# Editing a minibinder against glucosyl-3-phosphoglycerate synthase

Our target is glucosyl-3-phosphoglycerate synthase from the Patescibacteria group.

Target sequence: MKLTVVIPALNEQQDLPRTLDSLKFADEILVIDSGSTDQTVSLAKKAGAKVIHHAFENFADTRNFADSQAKNDFILSIEADVVVPKQLAQEIASLPDTPAVYRIGRINIIFNKPILHTDWGPKDDNHIRLYHRSLGSWGGQVHEQFVTNSHPHQLRHHLLHYNYNHVSEFIDKINTYSDLEVKKRLARHQSFSYLNLFLEPTKDFIKRYFYKLGFLDGLHGFFLSLLQAIYYLTVNIKLKSAST

Starting minibinder: MDPERSPSDPFRSPDDPDLPEGDRLFNQFFDTLMLGLGPAARRERERLVDEMRNSDDPRAREMWRPFQDILDRL

Here is the predicted structure of the unmutated complex.
Amino acid sequence: MKLTVVIPALNEQQDLPRTLDSLKFADEILVIDSGSTDQTVSLAKKAGAKVIHHAFENFADTRNFADSQAKNDFILSIEADVVVPKQLAQEIASLPDTPAVYRIGRINIIFNKPILHTDWGPKDDNHIRLYHRSLGSWGGQVHEQFVTNSHPHQLRHHLLHYNYNHVSEFIDKINTYSDLEVKKRLARHQSFSYLNLFLEPTKDFIKRYFYKLGFLDGLHGFFLSLLQAIYYLTVNIKLKSAST
Amino acid sequence: MDPERSPSDPFRSPDDPDLPEGDRLFNQFFDTLMLGLGPAARRERERLVDEMRNSDDPRAREMWRPFQDILDRL
């Protein structure tokens, strides 16, 4: 099939070269720049990508704009920190030219390890990412998703997502997202509870480490389950402070 | 600016209406453990394990045996 890969980007100079190196099999590479102030645009052009500026409104708008600018009808929509392994590229190349929609799972690389479980695995991070653009469009209020009436096919091979390189990045996300979660809970009139302070982190740890098979990810699975429990602890501590 | 790009968000609220069925069933079973060991709580746990066993979500189906084992020890 003739394939356009679309990549929204903003200040991605660190990750984008690795992503672009994996896309040499594509017929077109389209980078949608939302106002990068680093080397993102120059690196993308050097790698042979077409760069188009588009002011950011939301992710669905950016992806729909990218799809409208694509040369080809088949679109692979990925992020600037995602790599297409050779096996996935070969699987895509073997697909029929008939219009269809495909789900592709992602293996998250966290602290330099592929995480296959712990709610980070390709069974949990598995969405429509390859599609004929005539079969739908991007929408969604909370998270963008490709909205279609077509039944998606499942690809066997996965993308690689280089998510967190350092624990400090994860802790920064805990701080940012816990603030957002407290705001959501206050808007719902949900108040602090000593019971939830202990039960919510415990429930999430048991879910990730045991139910989601985090122990199969070894020491990383344990640390990630613990960090996620610390997130819920942080939410509850901040909720207590905001309620005083 | 480093905008959030993940279609899945592991920092989900436990009240998110889009939770996968396996996660919802896990949360409900865990919550019943706080109800004690009476017959009503046991019936609810049995109902939840049956729902896991018969779920269209393969991950819920993978986990029904461990939850049945827990129930059998209560």
């Amino acid at each position: 099939m003739k394939l356009t890969v679309v990549i929204p980007a903003l200040n991605e100079q660190q990750d984008l070269p690795r992503t672009l190196d994996s896309l040499k099999f594509a017929d077109e590479i389209l980078v949608i720049d939302s106002g990068s102030t680093d080397q993102t645009v120059s690196l993308a052009k050097k790698a042979g990508a077409k760069v188009i500026h588009h002011a950011f409104e939301n992710f669905a708008d950016t992806r729909n704009f990218a799809d409208s600018q694509a040369k080809n009808d088949f679109i692979l929509s990925i992020e600037a920190d995602v790599v297409v392994p050779k096996q996935l590229a070969q699987e895509i190349a073997s697909l029929p030219d008939t219009p269809a929609v495909y789900r592709i799972g992602r293996i998250n690389i966290i602290f330099n390890k592929p995480i296959l479980h712990t709610d980070w695995g390709p069974k949990d991070d598995n969405h429509i990412r390859l599609y004929h653009r005539s079969l739908g469009s991007w929408g969604g209020q909370v998270h963008e998703q490709f909205v279609t009436n077509s039944h998606p096919h499942q690809l066997r091979h996965h993308l690689l997502h280089y998510n967190y390189n350092h624990v400090s990045e994860f802790i920064d996300k805990i701080n940012t997202y816990s603030d957002l979660e407290v705001k959501k809970r206050l808007a719902r009139h949900q108040s602090f509870s000593y019971l939830n302070l202990f039960l919510e982190p415990t429930k999430d740890f048991i879910k990730r480490y045991f139910y989601k098979l985090g122990f199969l990810d070894g020491l990383h699975g344990f640390f990630l389950s613990l960090l996620q429990a610390i997130y819920y602890l942080t939410v509850n501590i901040k909720l207590k402070s905001a309620s005083t | 600016m480093d905008p959030e790009r993940s279609p899945s968000d592991p920092f989900r609220s436990p009240d998110d209406p889009d939770l996968p069925e396996g996660d919802r069933l896990f949360n409900q079973f865990f919550d019943t453990l706080m109800l004690g060991l009476g017959p009503a709580a046991r019936r609810e746990r049995e109902r939840l394990v049956d729902e896991m066993r018969n779920s269209d979500d393969p991950r819920a189906r993978e986990m029904w045996r461990p939850f049945q084992d827990i129930l059998d020890r209560l």

All structures and outcomes here are computed predictions, not experimental measurements.

1. Carrying R5→K/S6→R, the predicted complex appears about as stable as the starting one. In the binder's opening loop, R5 rests against target F59, whereas K5 only grazes target Y177. The new R6 takes over F59 and forms salt bridges with target E79 and E144, but lies near the like-charged target R63. The binder shifts, and its G22 loses a backbone hydrogen bond to target Y211. Gains and losses may cancel, and we keep the starting design.

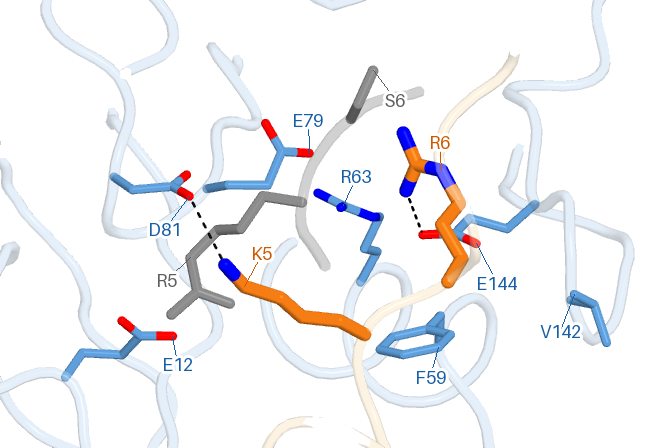
R5→K/S6→R near target F59, R63, E79 and E144, with the old binder laid onto the new pose, old side chains gray, new ones orange and target residues blue. These views use one predicted model apiece and draw its polar contacts as dashes; some don't hold up in repeat predictions, and the text doesn't count them.

2. For M1→I/P3→I, the binding prediction is essentially unchanged. In the same loop, I1 lies against target F56 just as methionine does. P3 only brushes target L10, while I3 settles against target Y177. Binder E4 gains contact with target F59 but approaches the target's negative E144, which may offset the added packing. Neither edit is kept.

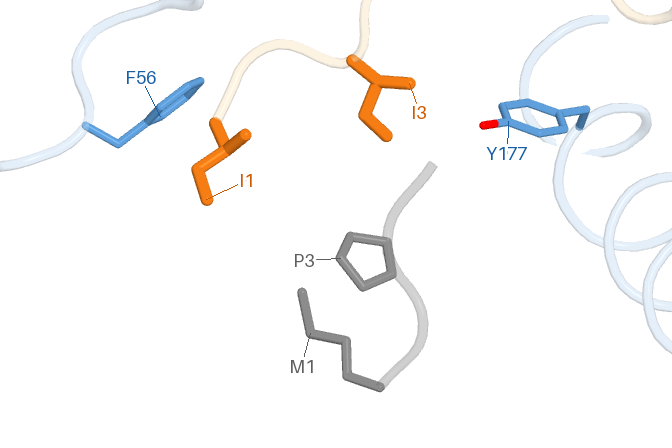
M1→I/P3→I with target F56 and Y177, the old binder laid onto the new pose.

3. A quick look at F11→Y/D15→H: the pair seems to hurt predicted binding. Loop residue F11 nestles among target F170, K173, I174, Y177, Q228 and Y231, and binder D15 forms a salt bridge with target R188. The variant cannot be placed reliably, so its contacts are unknown. A hydroxyl may be costly in that largely nonpolar pocket, and histidine lacks the negative charge that suits arginine. We stay with the starting design.

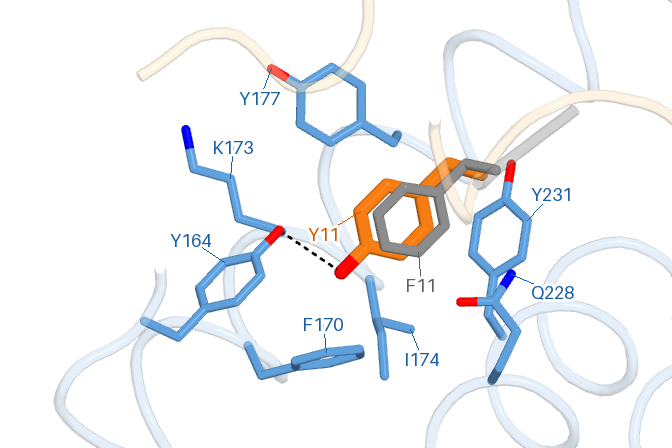
F11→Y among target F170, I174, Y177 and Y231.

4. With F26→L/F30→M, the modelled complex appears less stable than the best design so far. Both rings project from the binder's first helix, F26 onto target K203, I206, K207 and Y211, and F30 onto target L199, K203 and I206. The replacements are still hydrophobic, yet no dependable pose emerges. Shape may therefore matter at one or both positions, and we keep the phenylalanines.

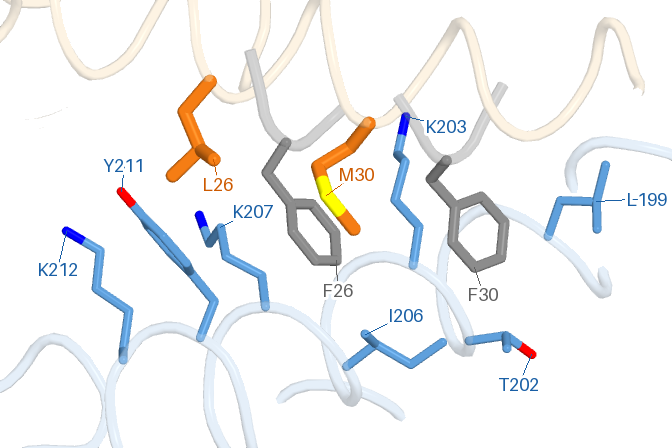
F26→L/F30→M beside target L199, K203, I206, K207 and Y211.

5. For D2→N/F30→D, the prediction is weaker binding. Loop residue D2 has no steady partner on the target, whereas F30 covers target L199, K203 and I206. The variant's placement is uncertain. Putting a carboxylate against leucine and isoleucine is a plausible cause, although the edits are not tested separately. Both are dropped.

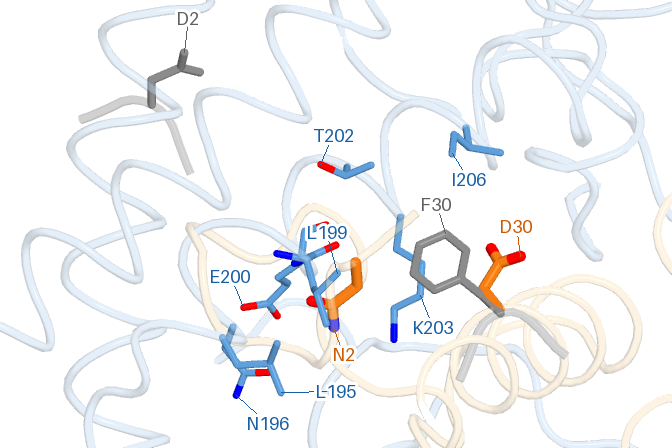
D2→N/F30→D with target L199, K203 and I206, the variant laid onto the earlier design's pose.

6. At a glance, F26→D/R59→V seems neutral for predicted binding. D26 gives up the ring's packing for a hydrogen bond to target Y211 and a salt bridge to target K212, though it sits near the target's negative D124. In the binder's third helix, R59 pairs with D124 but crowds the positive K212; V59 instead touches target R103. The binder shifts, and its N27 gains a hydrogen bond to target K207. New polar contacts may compensate for the lost ring, but the variant is not carried forward.

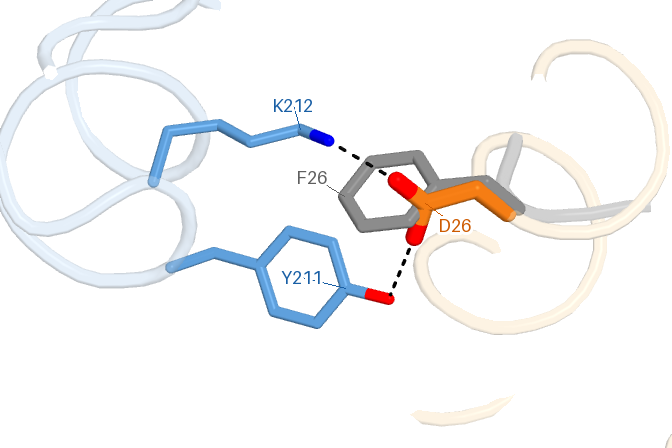
F26→D with target Y211 and K212, the old binder laid onto the new pose.

7. Carrying N27→D/P66→I, the predicted complex appears more stable than the best design so far. On the first helix, N27 hardly reaches target K203, while D27 forms a salt bridge with target K207. Position 66, in the third helix, has no lasting target contact before or after. Binder R59 also settles against target Y211 and K212. An acid facing this lysine-rich stretch is an appealing explanation, but removing a helical proline could help too. We carry both edits forward.

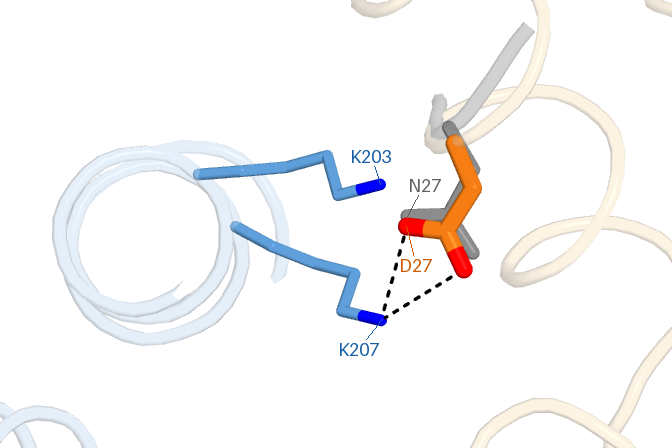
N27→D beside target K203 and K207.

8. For P14→S/D27→N, computed binding is weakened. Loop residue P14 touches the target only lightly, while S14 hydrogen-bonds to target E200 and rests against target Y232. N27 lies against target K203 but gives up the salt bridge to K207, which binder D23 picks up. Like charges also meet, binder D15 near target E181 and binder R59 near target K212. The result fits a preference for an acid at 27 without isolating it, so P14 and D27 stay.

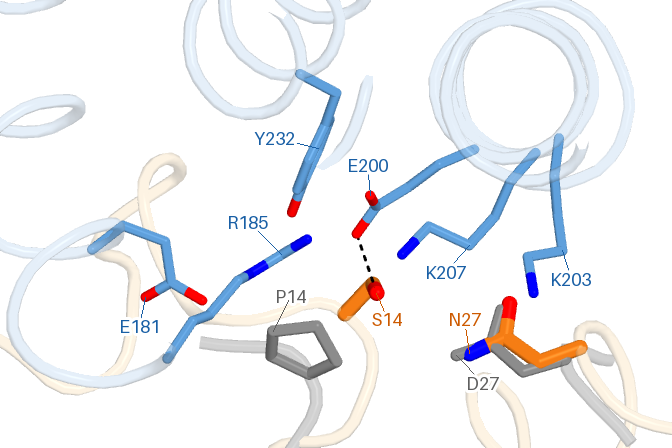
P14→S/D27→N with target E200, K203, K207 and Y232.

9. A quick look at F11→Y/D16→L: these edits seem to hurt predicted binding badly. The first adds a hydroxyl to the ring held among target F170, I174, Y177 and Y231. The second removes the loop side chain that hydrogen-bonds to target H143. No trustworthy pose results. Tyrosine at 11 has now lost alongside two different edits, which suggests that the pocket prefers an unsubstituted ring. We keep neither edit.

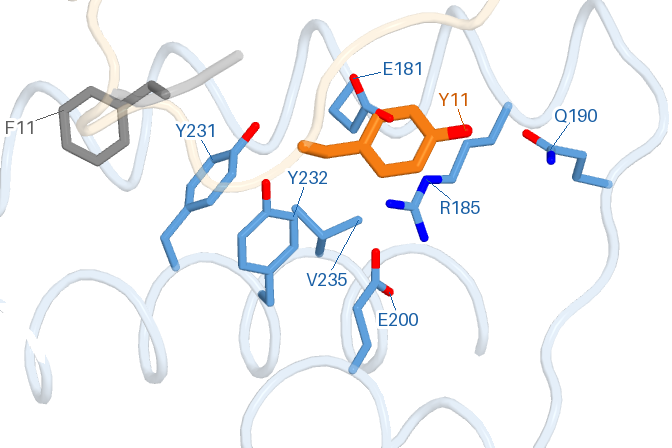
F11→Y with target E181, Y231 and Y232, the variant laid onto the earlier design's pose.

10. With D23→S/D31→E, the modelled complex appears far less stable than the best design so far. On the first helix, D23 pairs with target K212, despite lying near target D119, and D31 pairs with target K203. Serine removes a charge, while glutamate holds one farther out. The variant has no reliable placement, so we can only infer that charge, reach or both matter here. The aspartates stay.

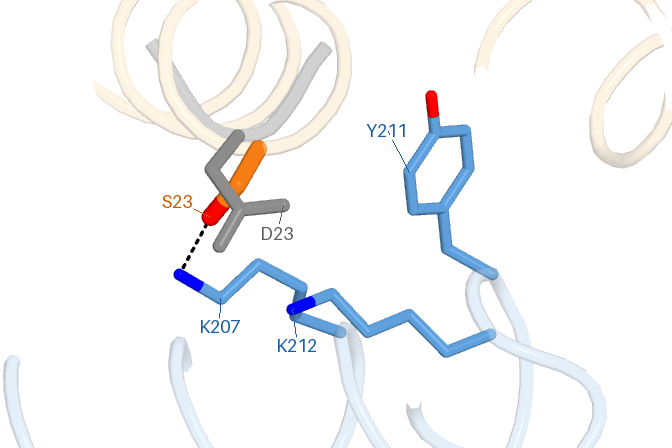
D23→S near target K207, Y211 and K212.

11. For S13→W/R59→E, the prediction is much weaker binding. The small loop residue S13 hydrogen-bonds to target E181 and K184; tryptophan loses those bonds and leans on target Y177. E59 touches target K123, giving up arginine's salt bridge to target D124 and its packing against Y211 and K212. The binder moves and its loop contacts rearrange. Added bulk and reversed charge are both plausible causes, and we discard the pair.

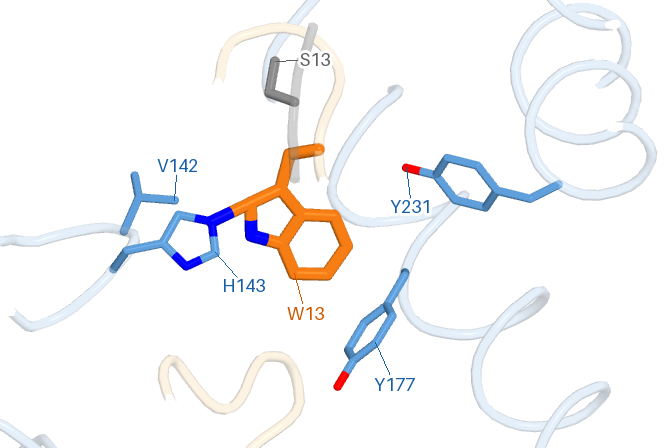
S13→W with target H143, Y177 and Y231, the old binder laid onto the new pose.

12. At a glance, D16→E/G22→P seems very damaging to predicted binding. Binder D16 hydrogen-bonds to target H143, and the backbone of G22, in the first helix, bonds to target Y211. A longer acid could misalign the former bond, and proline could distort the helix around the latter. Without a credible pose for the variant, these remain guesses. Neither edit is kept.

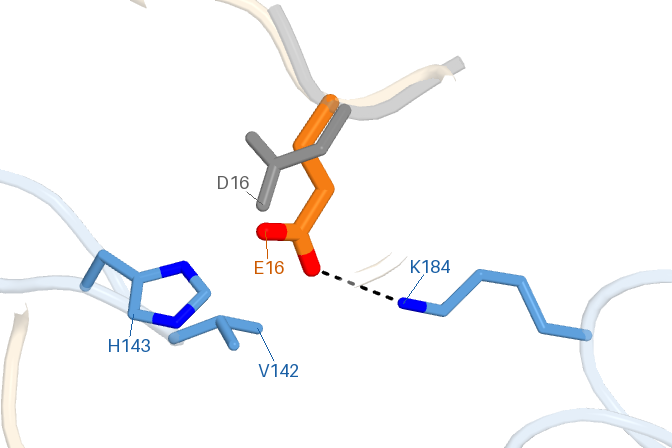
D16→E near target V142, H143 and K184.

13. Carrying P3→W/D9→N, the predicted complex appears more stable than the best design so far. In the opening loop, P3 touches target T176 and D9 hydrogen-bonds to target Y177, yet neither replacement holds a steady target contact. Binder P10 gains packing against target F170, while binder R5 leaves Y177 and binder S8 loses its hydrogen bond to target R106. These contacts do not readily explain the gain. Both edits go forward.

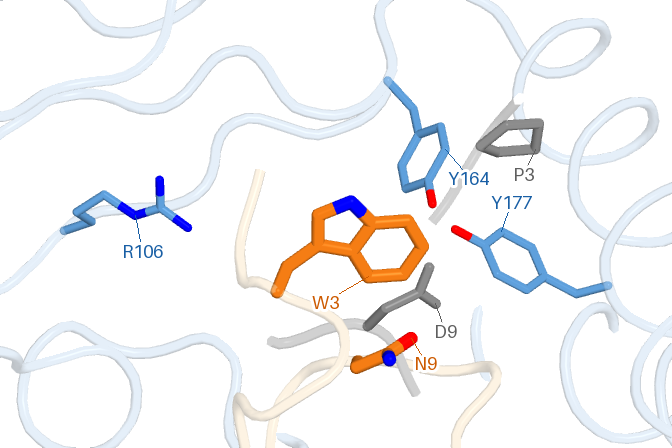
P3→W/D9→N with target R106, Y164 and Y177, the old binder laid onto the new pose.

14. For M34→I/L37→S, computed binding is improved. On the first helix, M34 spans target L195 and L199. I34 keeps L199, which binder F30 now also contacts, and binder L35 takes up L195. Loop position 37 has no steady target contact in either form. The helix may fit this hydrophobic patch better, or serine may suit the loop better than leucine. We adopt both edits.

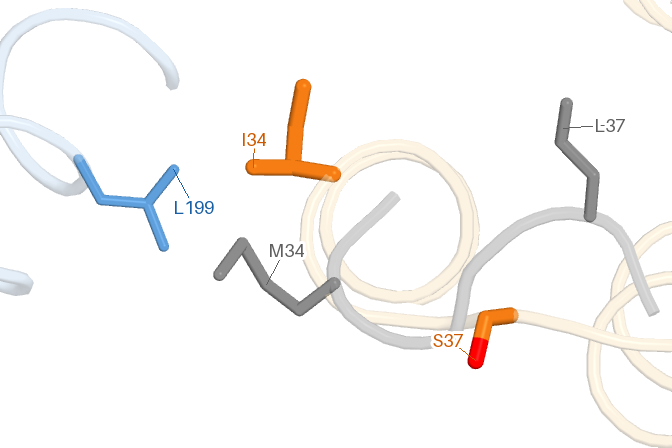
M34→I/L37→S with target L199, the old binder laid onto the new pose.

15. A quick look at M1→R/R59→D: predicted binding seems to suffer greatly. By now, binder M1 lies against target P8 and F59, with a backbone hydrogen bond to target E12; R1 merely skims target L10 and E12. Binder R59 pairs with target D119, rests on target Y211 and K212, and hydrogen-bonds to the K212 backbone. The short, negative D59 scarcely reaches target K123 and Y211. Either loss could account for the drop, and we keep neither edit.

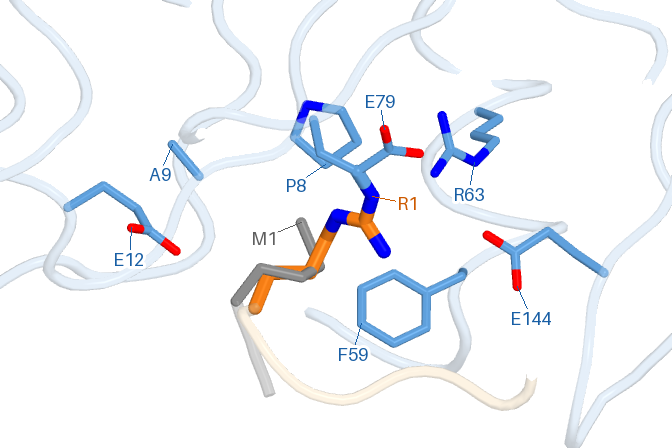
M1→R near target P8, E12 and F59.

16. With S8→Y/F26→A, the modelled complex appears far less stable than the best design so far. Loop residue S8 sits against target W120, and F26 covers target I206, K207 and Y211. The variant cannot be positioned with confidence. Tyrosine may crowd the loop, while alanine removes the ring without offering any polar contact in exchange. We leave both edits behind.

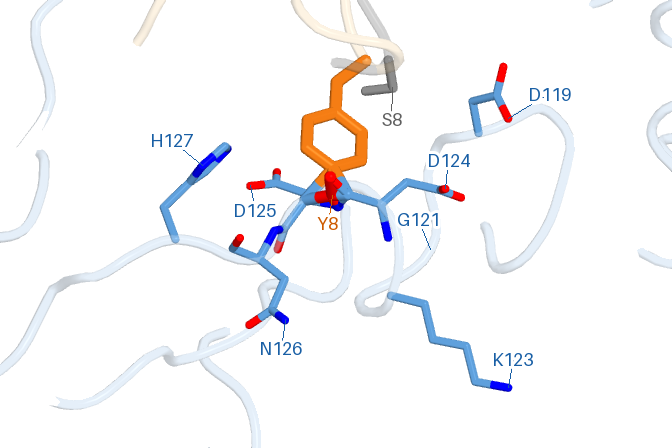
S8→Y near target D119, D124 and H127.

17. For P20→H/F26→E, the prediction is sharply weakened binding. Loop residue P20 only grazes target D119, so losing F26 from target I206, K207 and Y211 is the more obvious change. Yet aspartate at 26 is tolerated in variant 6, in a different background, so charge alone is not a sufficient explanation. With no reliable pose, we cannot separate glutamate's length from the effect of replacing the proline. The variant is set aside.

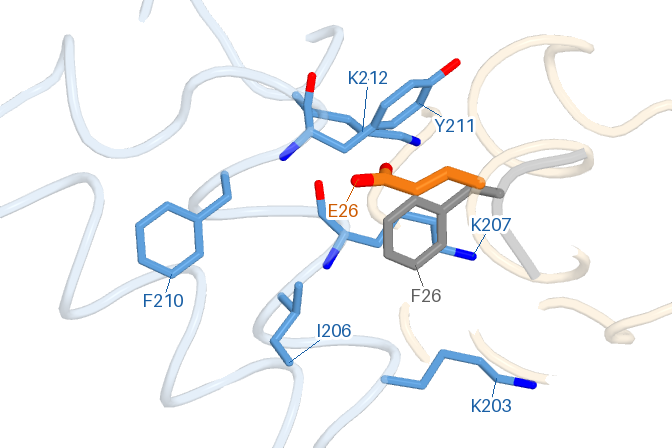
F26→E with target I206, K207, Y211 and K212, the variant laid onto the earlier design's pose.

18. At a glance, S13→Y/R59→I seems to hurt predicted binding severely. Y13 loses serine's hydrogen bond to target E181 and only brushes target H143 and K184. I59 still touches target Y211, but cannot make arginine's salt bridge to target D119 or its hydrogen bond to the K212 backbone. The binder shifts, its P10 leaving target F170 and its P14 leaving target Y232. Since valine at 59 is tolerated in variant 6, bulk at 13 is a reasonable suspect, though unproven. Neither edit is kept.

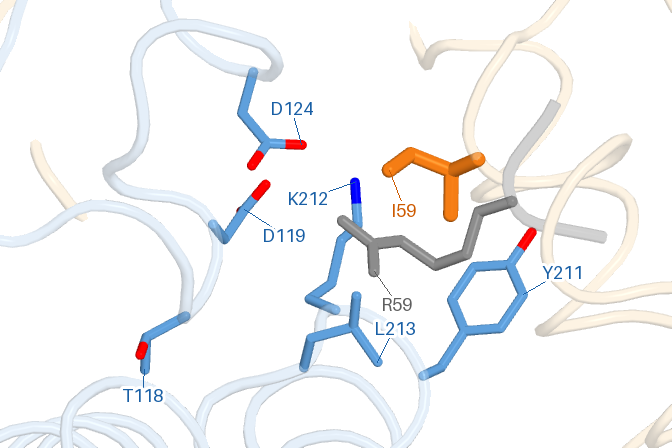
R59→I near target D119, Y211 and K212.

The best design overall is variant 14, which carries N27→D/P66→I, P3→W/D9→N and M34→I/L37→S. It is predicted to bind far better than the starting design, and its interface is modelled with confidence.

Final sequence: MDWERSPSNPFRSPDDPDLPEGDRLFDQFFDTLILGSGPAARRERERLVDEMRNSDDPRAREMWRIFQDILDRL

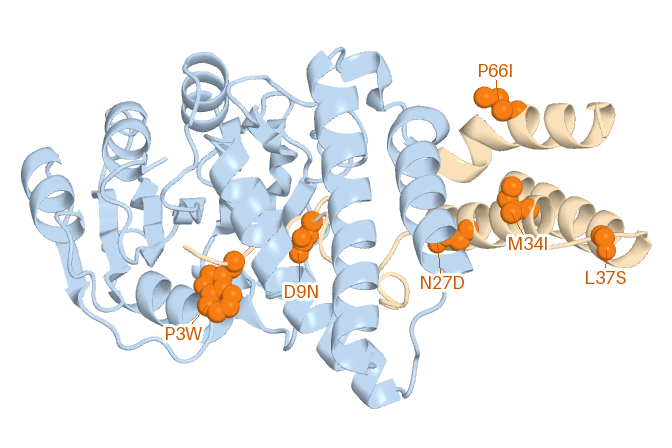
The whole final complex, with the target pale blue, the binder pale orange and the side chains that differ from the start as orange spheres.

So what does this target want from a binder? Every edit comes paired with another, so preferences at single positions are inferences. In the opening loop, the predictions favor phenylalanine at 11, in the pocket lined by target F170, I174, Y177 and Y231. Around it they favor a small hydrogen-bonding residue at 13 for target E181, an acid at 15 for target R188, and a nonpolar residue at 1.

Along the first helix, they favor aspartates at 23, 27 and 31, facing target K212, K207 and K203. Beside these, phenylalanines at 26 and 30 and aliphatic residues at 34 and 35 cover the target's surface from Y211 through I206 to L199 and L195. In the third helix, R59 supplies both charge and packing, and joins binder M63 and F67 around target Y211.

The predictions disfavor variants with tyrosine at 11, a large aromatic at 13, an acid at 59, or replacements for binder D16 or F30. Losing F26 is tolerated only in a shifted pose with new polar contacts, and brings no gain. The favored design keeps its aromatic anchors and flanks those on the first helix with acids that meet the target's lysines.